Researcher: The binder covers a surface where helices meet a loop and a strand, on a helix-turn-helix domain-containing protein from Porphyromonas.

The target sequence is: MTAQEIQQEIGRLREEQKITKYKVIKDGVMSSTTAITNFESGAQTAQITTIERYLDYLGYKLEVVPQ

The starting antibody Fv, numbered sequentially along each chain, is: VH: QVQLVQSGAEVKKPGSSVKVSCKASGGTLSNLIIGWVRQAPGQGLEWVGSVFADYGTTNYARKFQGRVTITADKSSNIAYMELTSLRFEDTAVYYCAREYAIRIGNFILINKGMMDVWGQGTTVTVSS VL: QSALTQPPSASGSPGQSVTISCTGTYNDGGNFNFVSWYQQHAGKVPKLMIFENRRRASGVPDRFSGSKSGNTASLTVSGLQAEDEADYYCSSYDFATDSVVFGGGTKLTVL

The predicted pose of the binder on its target:
């Protein structure tokens, strides 16, 4: 599903930028390493506001393209 | 693949205004952020600002705040940058560029300020 | 004045490797964490070479590589060729000022 793919891409972007899960928590983006791990796995669809907050932290803007 | 084609060179007097156009071809401005970068003779690259075409939301470098207006017209597929109260130091080549994006289904992840497609540049000369 | 500092020049002989540095004056919470590199030949438009610190843009030879350690990003050109002679700019998004920042540029000369 598309949300799962976005959440997994967020994990890739975080790792590419060499930002630790601890840094994400310290900067107030996510609450715990468990929350980050679950989010980045894409096993459960996150709220759009969480996806947007995490993307904004990584330097990305989320937009929708009508099909 | 999108190409950006800019309007031709301009010669302007101090105190006047210039409006540079940037037309997308091979695609649309929809879902694009168009940034503007200038380069004075012998100098480096300087970001001026950007516009997200779908909503018209803009972001301007502080140096240009109050003198620049960046717009996009999706119906004509043209973005514009207007710079007012021109000075000699505004003499530069002005580039438009598309910000890089990752497409996932019907979503786009747009990298802020990273520019993968550039227009050919528009030379603006301010002289009396 | 740029918040991203590059040496004004660099040089190397054909076949050698040259590294161009790009140092931020501040690297906190994502400021300058995401660096791009542009190549500009004299009289030409800039071309994106590297993005996301180390990813090559489409069509860019693998002898161009990027890396980042702390607040310093590096562009390395290996197997230097005459056509690599150009100006090189680093760039990043500065979240503190909500703006795009370019380094001052480095003129790479092939000897």
């Amino acid at each position: 599903m598309t949300a799962q793919e976005i959440q997994q891409e967020i994990g890739r972007l975080r790792e590419e930028q060499k930002i630790t899960k601890y840094k994400v928590i310290k900067d107030g983006v996510m609450s715990s390493t468990t929350a980050i791990t679950n989010f980045e796995s894409g096993a459960q669809t996150a709220q759009i506001t969480t996806i947007e907050r995490y993307l904004d932290y990584l330097g990305y803007k989320l937009e929708v393209v009508p099909q | 693949q999108v190409q950006l084609v800019q309007s031709g060179a301009e010669v302007k007097k101090p105190g006047s205004s210039v409006k540079v156009s940037c037309k997308a071809s091979g695609g649309t401005l929809s879902n694009l952020i168009i940034g503007w970068v200038r380069q004075a003779p012998g100098q480096g690259l300087e970001w001026v600002g950007s516009v997200f075409a779908d909503y018209g939301t803009t972001n301007y470098a502080r140096k240009f705040q109050g003198r620049v207006t960046i717009t996009a017209d999706k119906s004509s597929n043209i973005a514009y940058m207007e710079l007012t109260s021109l000075r000699f130091e505004d003499t530069a080549v002005y580039y438009c560029a598309r910000e890089y994006a990752i497409r996932i289904g019907n979503f786009i992840l747009i990298n802020k300020g990273m520019m993968d497609v550039w227009g050919q540049g528009t030379t603006v000369t301010v002289s009396s | 004045q740029s918040a991203l500092t590059q040496p004004p020049s660099a040089s190397g002989s054909p076949g050698q490797s040259v590294t161009i540095s790009c140092t931020g004056t501040y690297n906190d919470g994502g400021n300058f964490n995401f660096v791009s590199w542009y190549q500009q030949h004299a009289g030409k438009v800039p071309k994106l070479m590297i993005f996301e610190n180390r990813r090559r843009a489409s069509g860019v030879p693998d002898r161009f590589s990027g890396s980042k350690s702390g607040n310093t990003a590096s562009l390395t050109v290996s197997g230097l060729q005459a056509e690599d002679e150009a100006d090189y700019y680093c760039s990043s998004y500065d979240f503190a000022t909500d703006s795009v920042v370019f380094g001052g540029g480095t003129k790479l000369t092939v000897l």

How do they fit together?

Modeller: Every structure and binding outcome here is a computer prediction, with nothing measured. The VH CDR-H3 loop pairs backbone to backbone with the target's K61, E63 and V65, and its side chains reach helical residues such as I6, E9 and L55. VL sits near the target's Q17, G59 and Y60.

Researcher: With that as the baseline, what do VH Y55K, I108L and I110V do?

Modeller: This variant is predicted to bind much more tightly and becomes the baseline. In CDR-H3, L108 and V110 preserve the backbone hydrogen bonds to the target's E63 and K61, and the packing against V65 and E63. In CDR-H2, Y55 only grazed target E63, whereas K55 rests against P66. VL D98 also gains a salt bridge to target K61. No single mutation can take the credit.

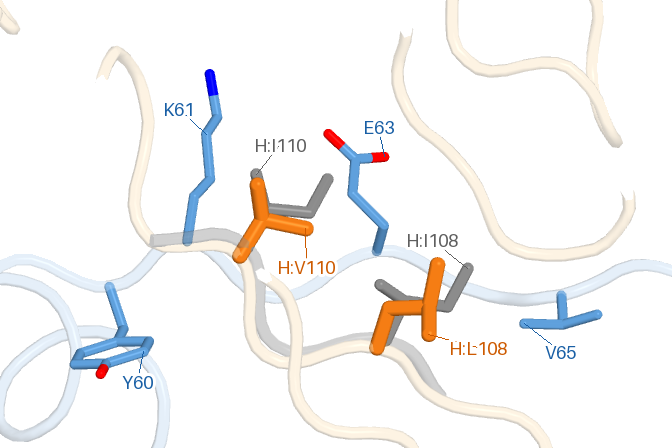
VH I108L and I110V beside target Y60, K61, E63 and V65, with old side chains gray, new ones orange and target residues blue. Here and below, any dashes link polar atoms that lie close in one sampled model; a bond that most other predictions lack is treated as absent in the text.

Researcher: What about VH N106V and L108W with VL E52L?

Modeller: They are predicted to destabilize the complex greatly, so the baseline stays. Both VH positions retain their backbone bonds to the strand. In CDR-L2, however, leucine cannot make the hydrogen bonds that E52 formed with target Q17 and Y60, and the VL D98 salt bridge disappears. Those losses may matter, as may the bulk of tryptophan.

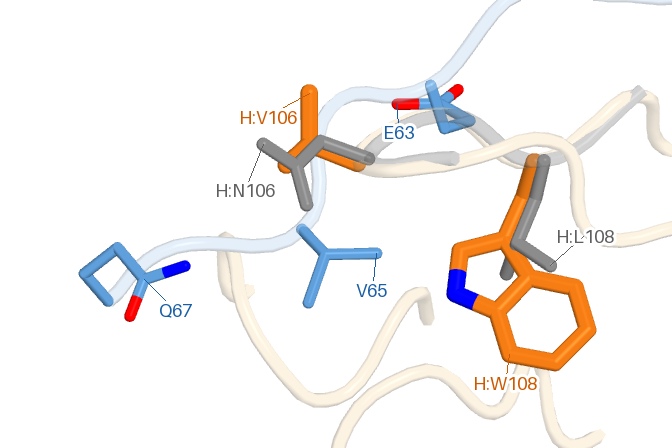
VH L108W and N106V near target E63, V65 and Q67.

Researcher: And VH L109I alone?

Modeller: Predicted binding is much weaker, and leucine stays. Isoleucine still touches the target's I6, E9 and L55 and adds Y60, but VH I102 loses L13 and Y60. Branching closer to the backbone may shift how the loop sits against the helices.

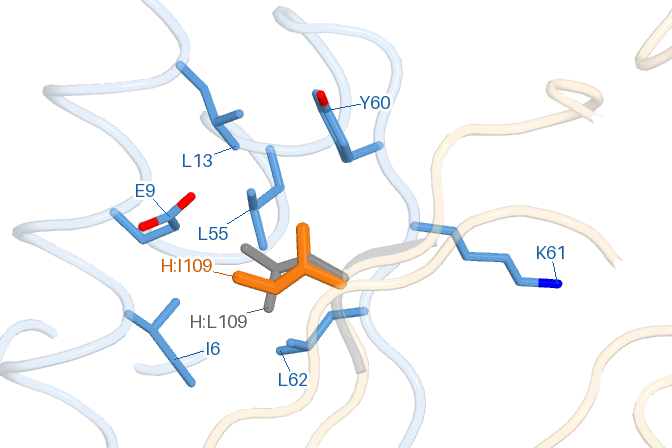
VH L109I among target I6, E9, L13, L55, Y60 and L62.

Researcher: How does the neighboring VH V110M fare?

Modeller: It is predicted to bind more weakly and is dropped. Methionine keeps valine's backbone bond to target K61 and its contact with E63, and adds packing on K61. The contacts don't explain the loss, though valine's preference for extended strands could contribute.

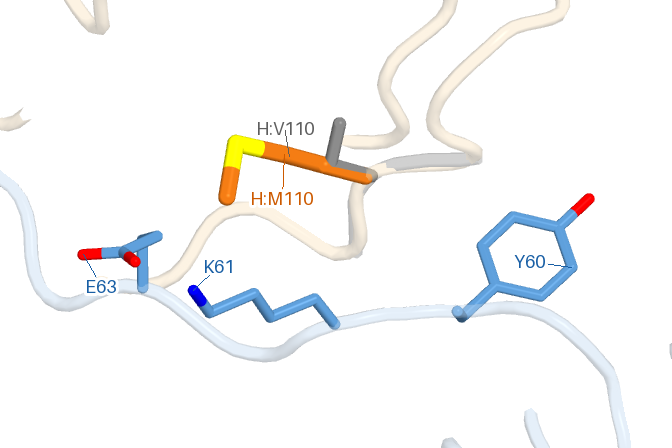
VH V110M beside target Y60, K61 and E63.

Researcher: Suppose VH I102T and L109E are combined with VL R55K.

Modeller: The complex is predicted to be far less stable, with no reliable arrangement emerging, so the baseline holds. There, VH I102 lies against target E9, L13 and Y60, VH L109 against I6, E9 and L55, and VL R55 forms a salt bridge with E16. A glutamate in a largely nonpolar site beside acidic E9 is a plausible problem, but it is not tested alone.

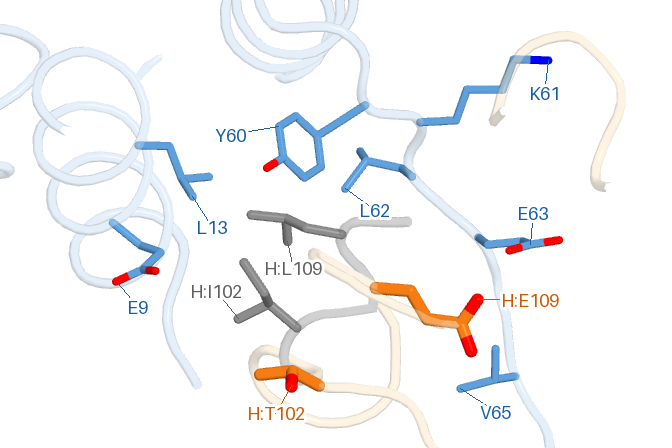
VH L109E and I102T with target E9, L13, Y60 and L62.

Researcher: What happens with VH N31T, D54N and L109T?

Modeller: This variant is predicted to bind far more weakly and is set aside; its placement is also too uncertain to assign contacts. In the baseline, VH N31 just brushes target V65 and VH D54 touches P66. I suspect the small, polar threonine fills leucine's site poorly, although the other mutations could contribute.

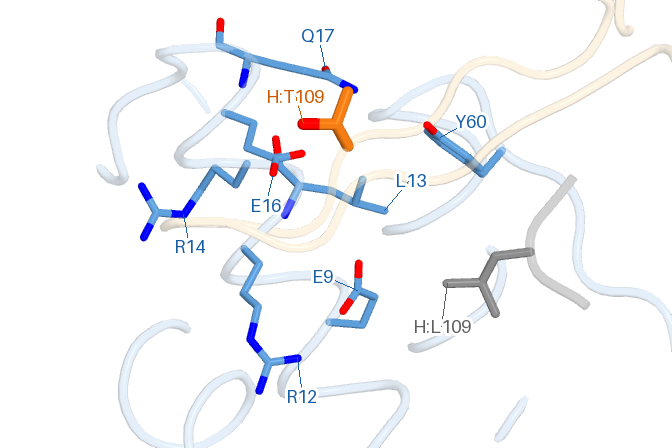
VH L109T, with the variant laid onto the baseline's pose, near target E9, L13, Q17 and Y60.

Researcher: And VH K55H with F107I?

Modeller: The pair is predicted to destabilize the complex considerably and is not kept. H55 adds a hydrogen bond to the target's V64 backbone, but VH F52 loses E63. At the tip of CDR-H3, I107 retains target I6, L62 and V64 while losing T2. An aromatic ring may span that patch better.

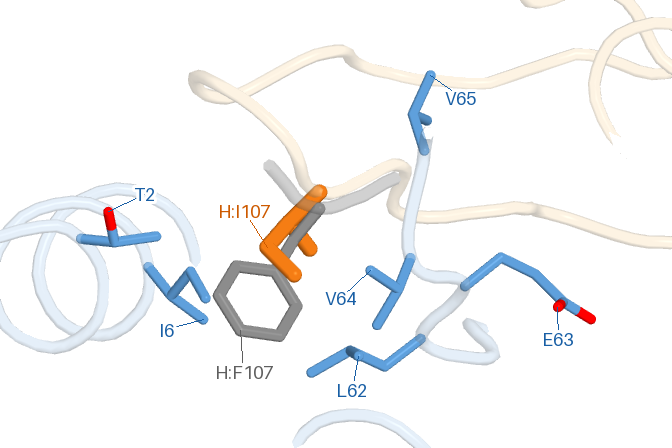
VH F107I against target T2, I6, L62 and V64.

Researcher: What does VL F95Y do in CDR-L3?

Modeller: It is predicted to stabilize the complex and joins the baseline. Phenylalanine packed against target G59, while tyrosine only skims D56 and G59, and the VL D98 salt bridge to K61 is lost. The added hydroxyl might suit this polar edge, but the contacts offer no clear reason for the gain.

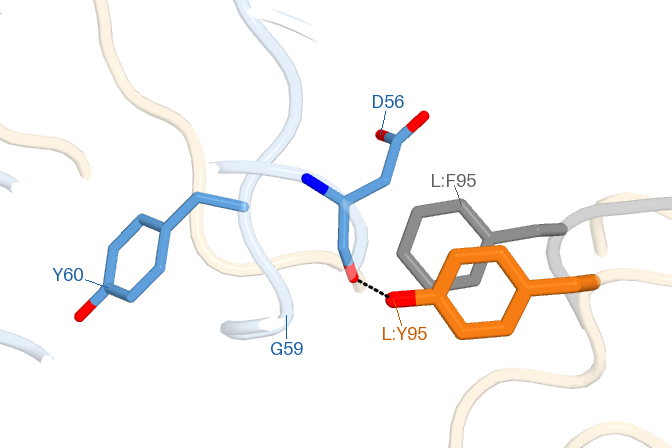
VL F95Y near target D56, G59 and Y60.

Researcher: How about VH K112R?

Modeller: Weaker binding is predicted, so lysine remains. It forms a salt bridge with target D56 and lies against K61, whereas arginine makes only glancing contact with G59 and K61. The charge is the same, but the broader guanidinium group apparently fits less well.

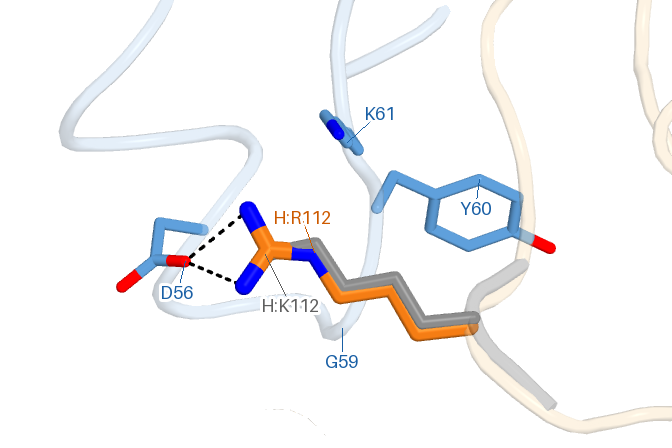
VH K112R beside target D56, G59 and K61.

Researcher: What is the effect of VH L108P?

Modeller: It is predicted to destabilize the complex severely and is discarded. L108 hydrogen-bonds to the target's E63 backbone and covers V65; with proline, no dependable pose appears. Proline lacks an amide hydrogen and constrains the backbone, so it probably disrupts the strand pairing.

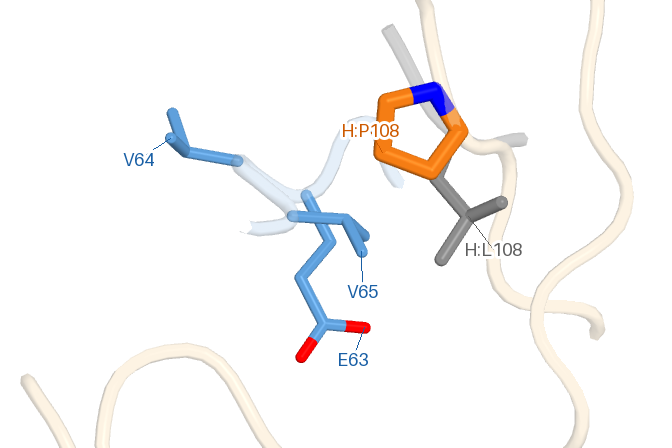
VH L108P by target E63, V64 and V65.

Researcher: And VH N111I?

Modeller: That variant is predicted to bind much more weakly, leaving the baseline unchanged. Both side chains touch target Y60, but with isoleucine, VH Y100 loses its own contact there. The branched, nonpolar side chain may disturb the packing around that ring.

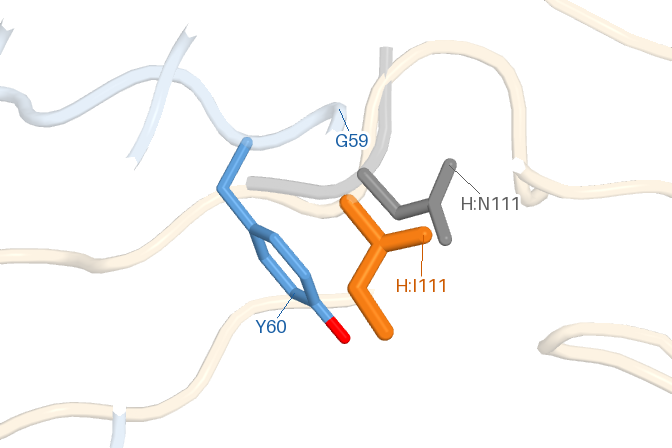
VH N111I next to target G59 and Y60.

Researcher: What comes of VH D54A with F107Y?

Modeller: Together they are predicted to bind more tightly, and both enter the baseline. Y107 covers the same target residues as phenylalanine: T2, I6, L62 and V64. D54 packed on target P66, while A54 only brushes V65 and P66. Removing a negative charge near this fairly acidic surface might help, as might the new hydroxyl, but their effects cannot be separated.

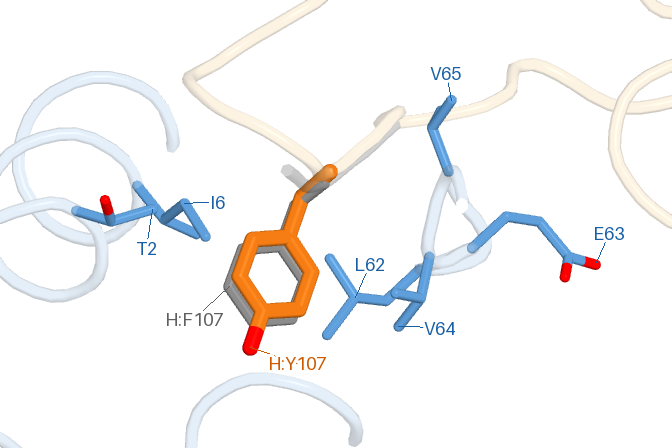
VH F107Y against target T2, I6, L62 and V64.

Researcher: How does VH L109I behave on this baseline?

Modeller: Again it is predicted to bind more weakly, though less drastically, and leucine is retained. Isoleucine trades target I6 for Y60. VH Y100 also loses Y60, and VL E52 loses its hydrogen bond to Q17. This site seems to select for shape as well as hydrophobicity.

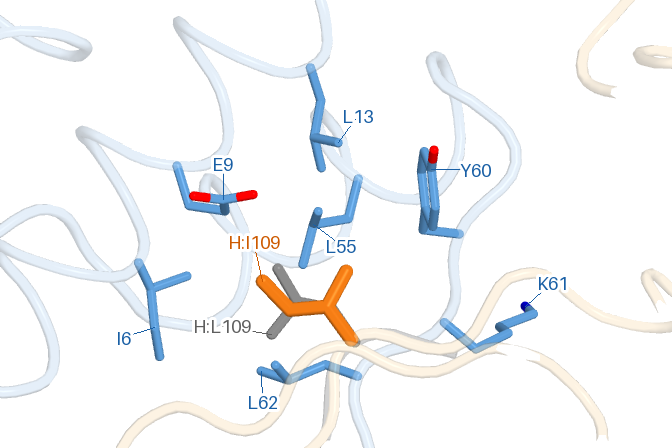
VH L109I among target I6, E9, L55 and Y60.

Researcher: What about VH N31A and N106S with VL F34M?

Modeller: Predicted binding is essentially unchanged, and the baseline stands. VH position 31 gives up a faint contact with target V65, while S106 keeps the backbone bond to it, which needs no particular side-chain group. In CDR-L1, M34 retains target Q17 and L58 but loses Y57 and G59. These positions look tolerant, unless their effects cancel.

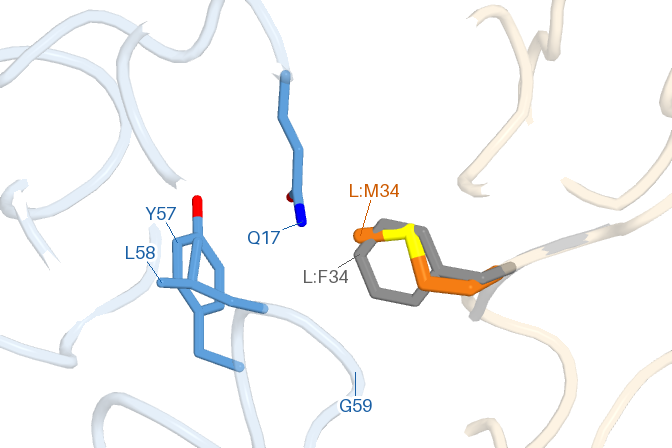
VL F34M near target Q17, Y57, L58 and G59.

Researcher: And VH I102F, I104F and Y107F?

Modeller: The combination is predicted to destabilize the complex substantially and is not adopted. F102 loses isoleucine's hold on target E9 and L13, F104 shifts from E9 toward M1, and F107 loses T2. VH L109 also slips from E9. Since phenylalanine at 107 served in earlier baselines, I suspect the two new rings fit poorly along the helix.

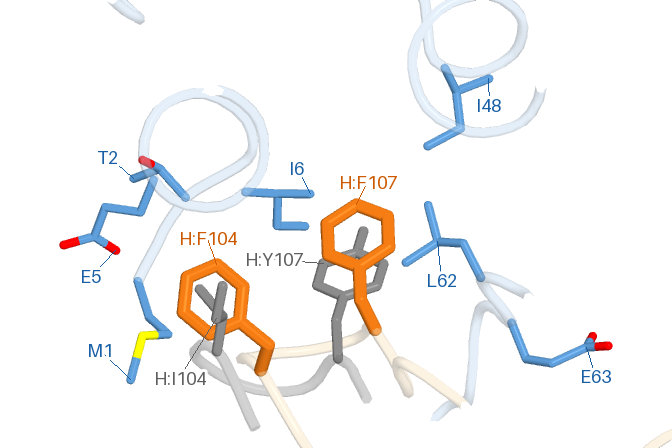
VH Y107F and I104F with target M1, T2, E5, I6 and L62.

Researcher: What do VH S30Y and K55Y give?

Modeller: Predicted stability is about the same, so neither is carried forward. S30 hardly reached target V65, while Y30 packs against P66. Y55 keeps lysine's contact with P66 and adds packing and a hydrogen bond to the backbone at V64. Extra contacts at this edge bring no evident benefit, and lysine appears dispensable in this combination.

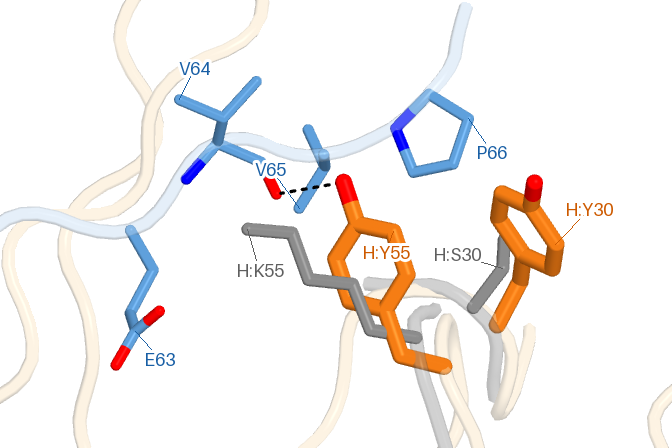
VH K55Y and S30Y near target E63, V64, V65 and P66.

Researcher: Which design comes out best overall?

Modeller: The one with VH D54A, Y55K, F107Y, I108L and I110V, plus VL F95Y. It is predicted to bind much more tightly than the start, with a confidently modelled interface.

Its sequence is: VH: QVQLVQSGAEVKKPGSSVKVSCKASGGTLSNLIIGWVRQAPGQGLEWVGSVFAAKGTTNYARKFQGRVTITADKSSNIAYMELTSLRFEDTAVYYCAREYAIRIGNYLLVNKGMMDVWGQGTTVTVSS VL: QSALTQPPSASGSPGQSVTISCTGTYNDGGNFNFVSWYQQHAGKVPKLMIFENRRRASGVPDRFSGSKSGNTASLTVSGLQAEDEADYYCSSYDYATDSVVFGGGTKLTVL

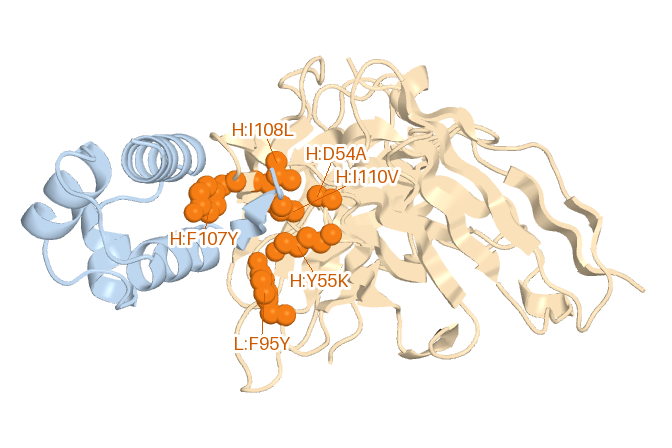
The final complex, with the target pale blue, the binder pale orange and side chains that differ from the start as orange spheres.

Researcher: So what does this target want from a binder?

Modeller: The predictions favor a CDR-H3 that pairs with the target's K61 to V65 strand through the backbones of VH 106, 108 and 110, with leucine at 108 and compact valine at 110. Against the helices, they favor leucine at VH 109, isoleucines at 102 and 104, and an aromatic ring at 107 over the target's T2, I6, L62 and V64. Around target D56 and Y60, they prefer VH N111 and K112 and VL Y95. The best design also retains VL E52 and R55 as polar partners for target Q17, Y60 and E16, though neither is tested alone.

They disfavor proline at VH 108, methionine at 110, isoleucine at 109 or 111, and arginine at 112. Polar residues at VH 109 and added rings at 102 and 104 look risky, on evidence from combined mutations. Gaining contacts is an unreliable guide here; the predictions favor side chains that preserve the strand pairing and the packing of their neighbors.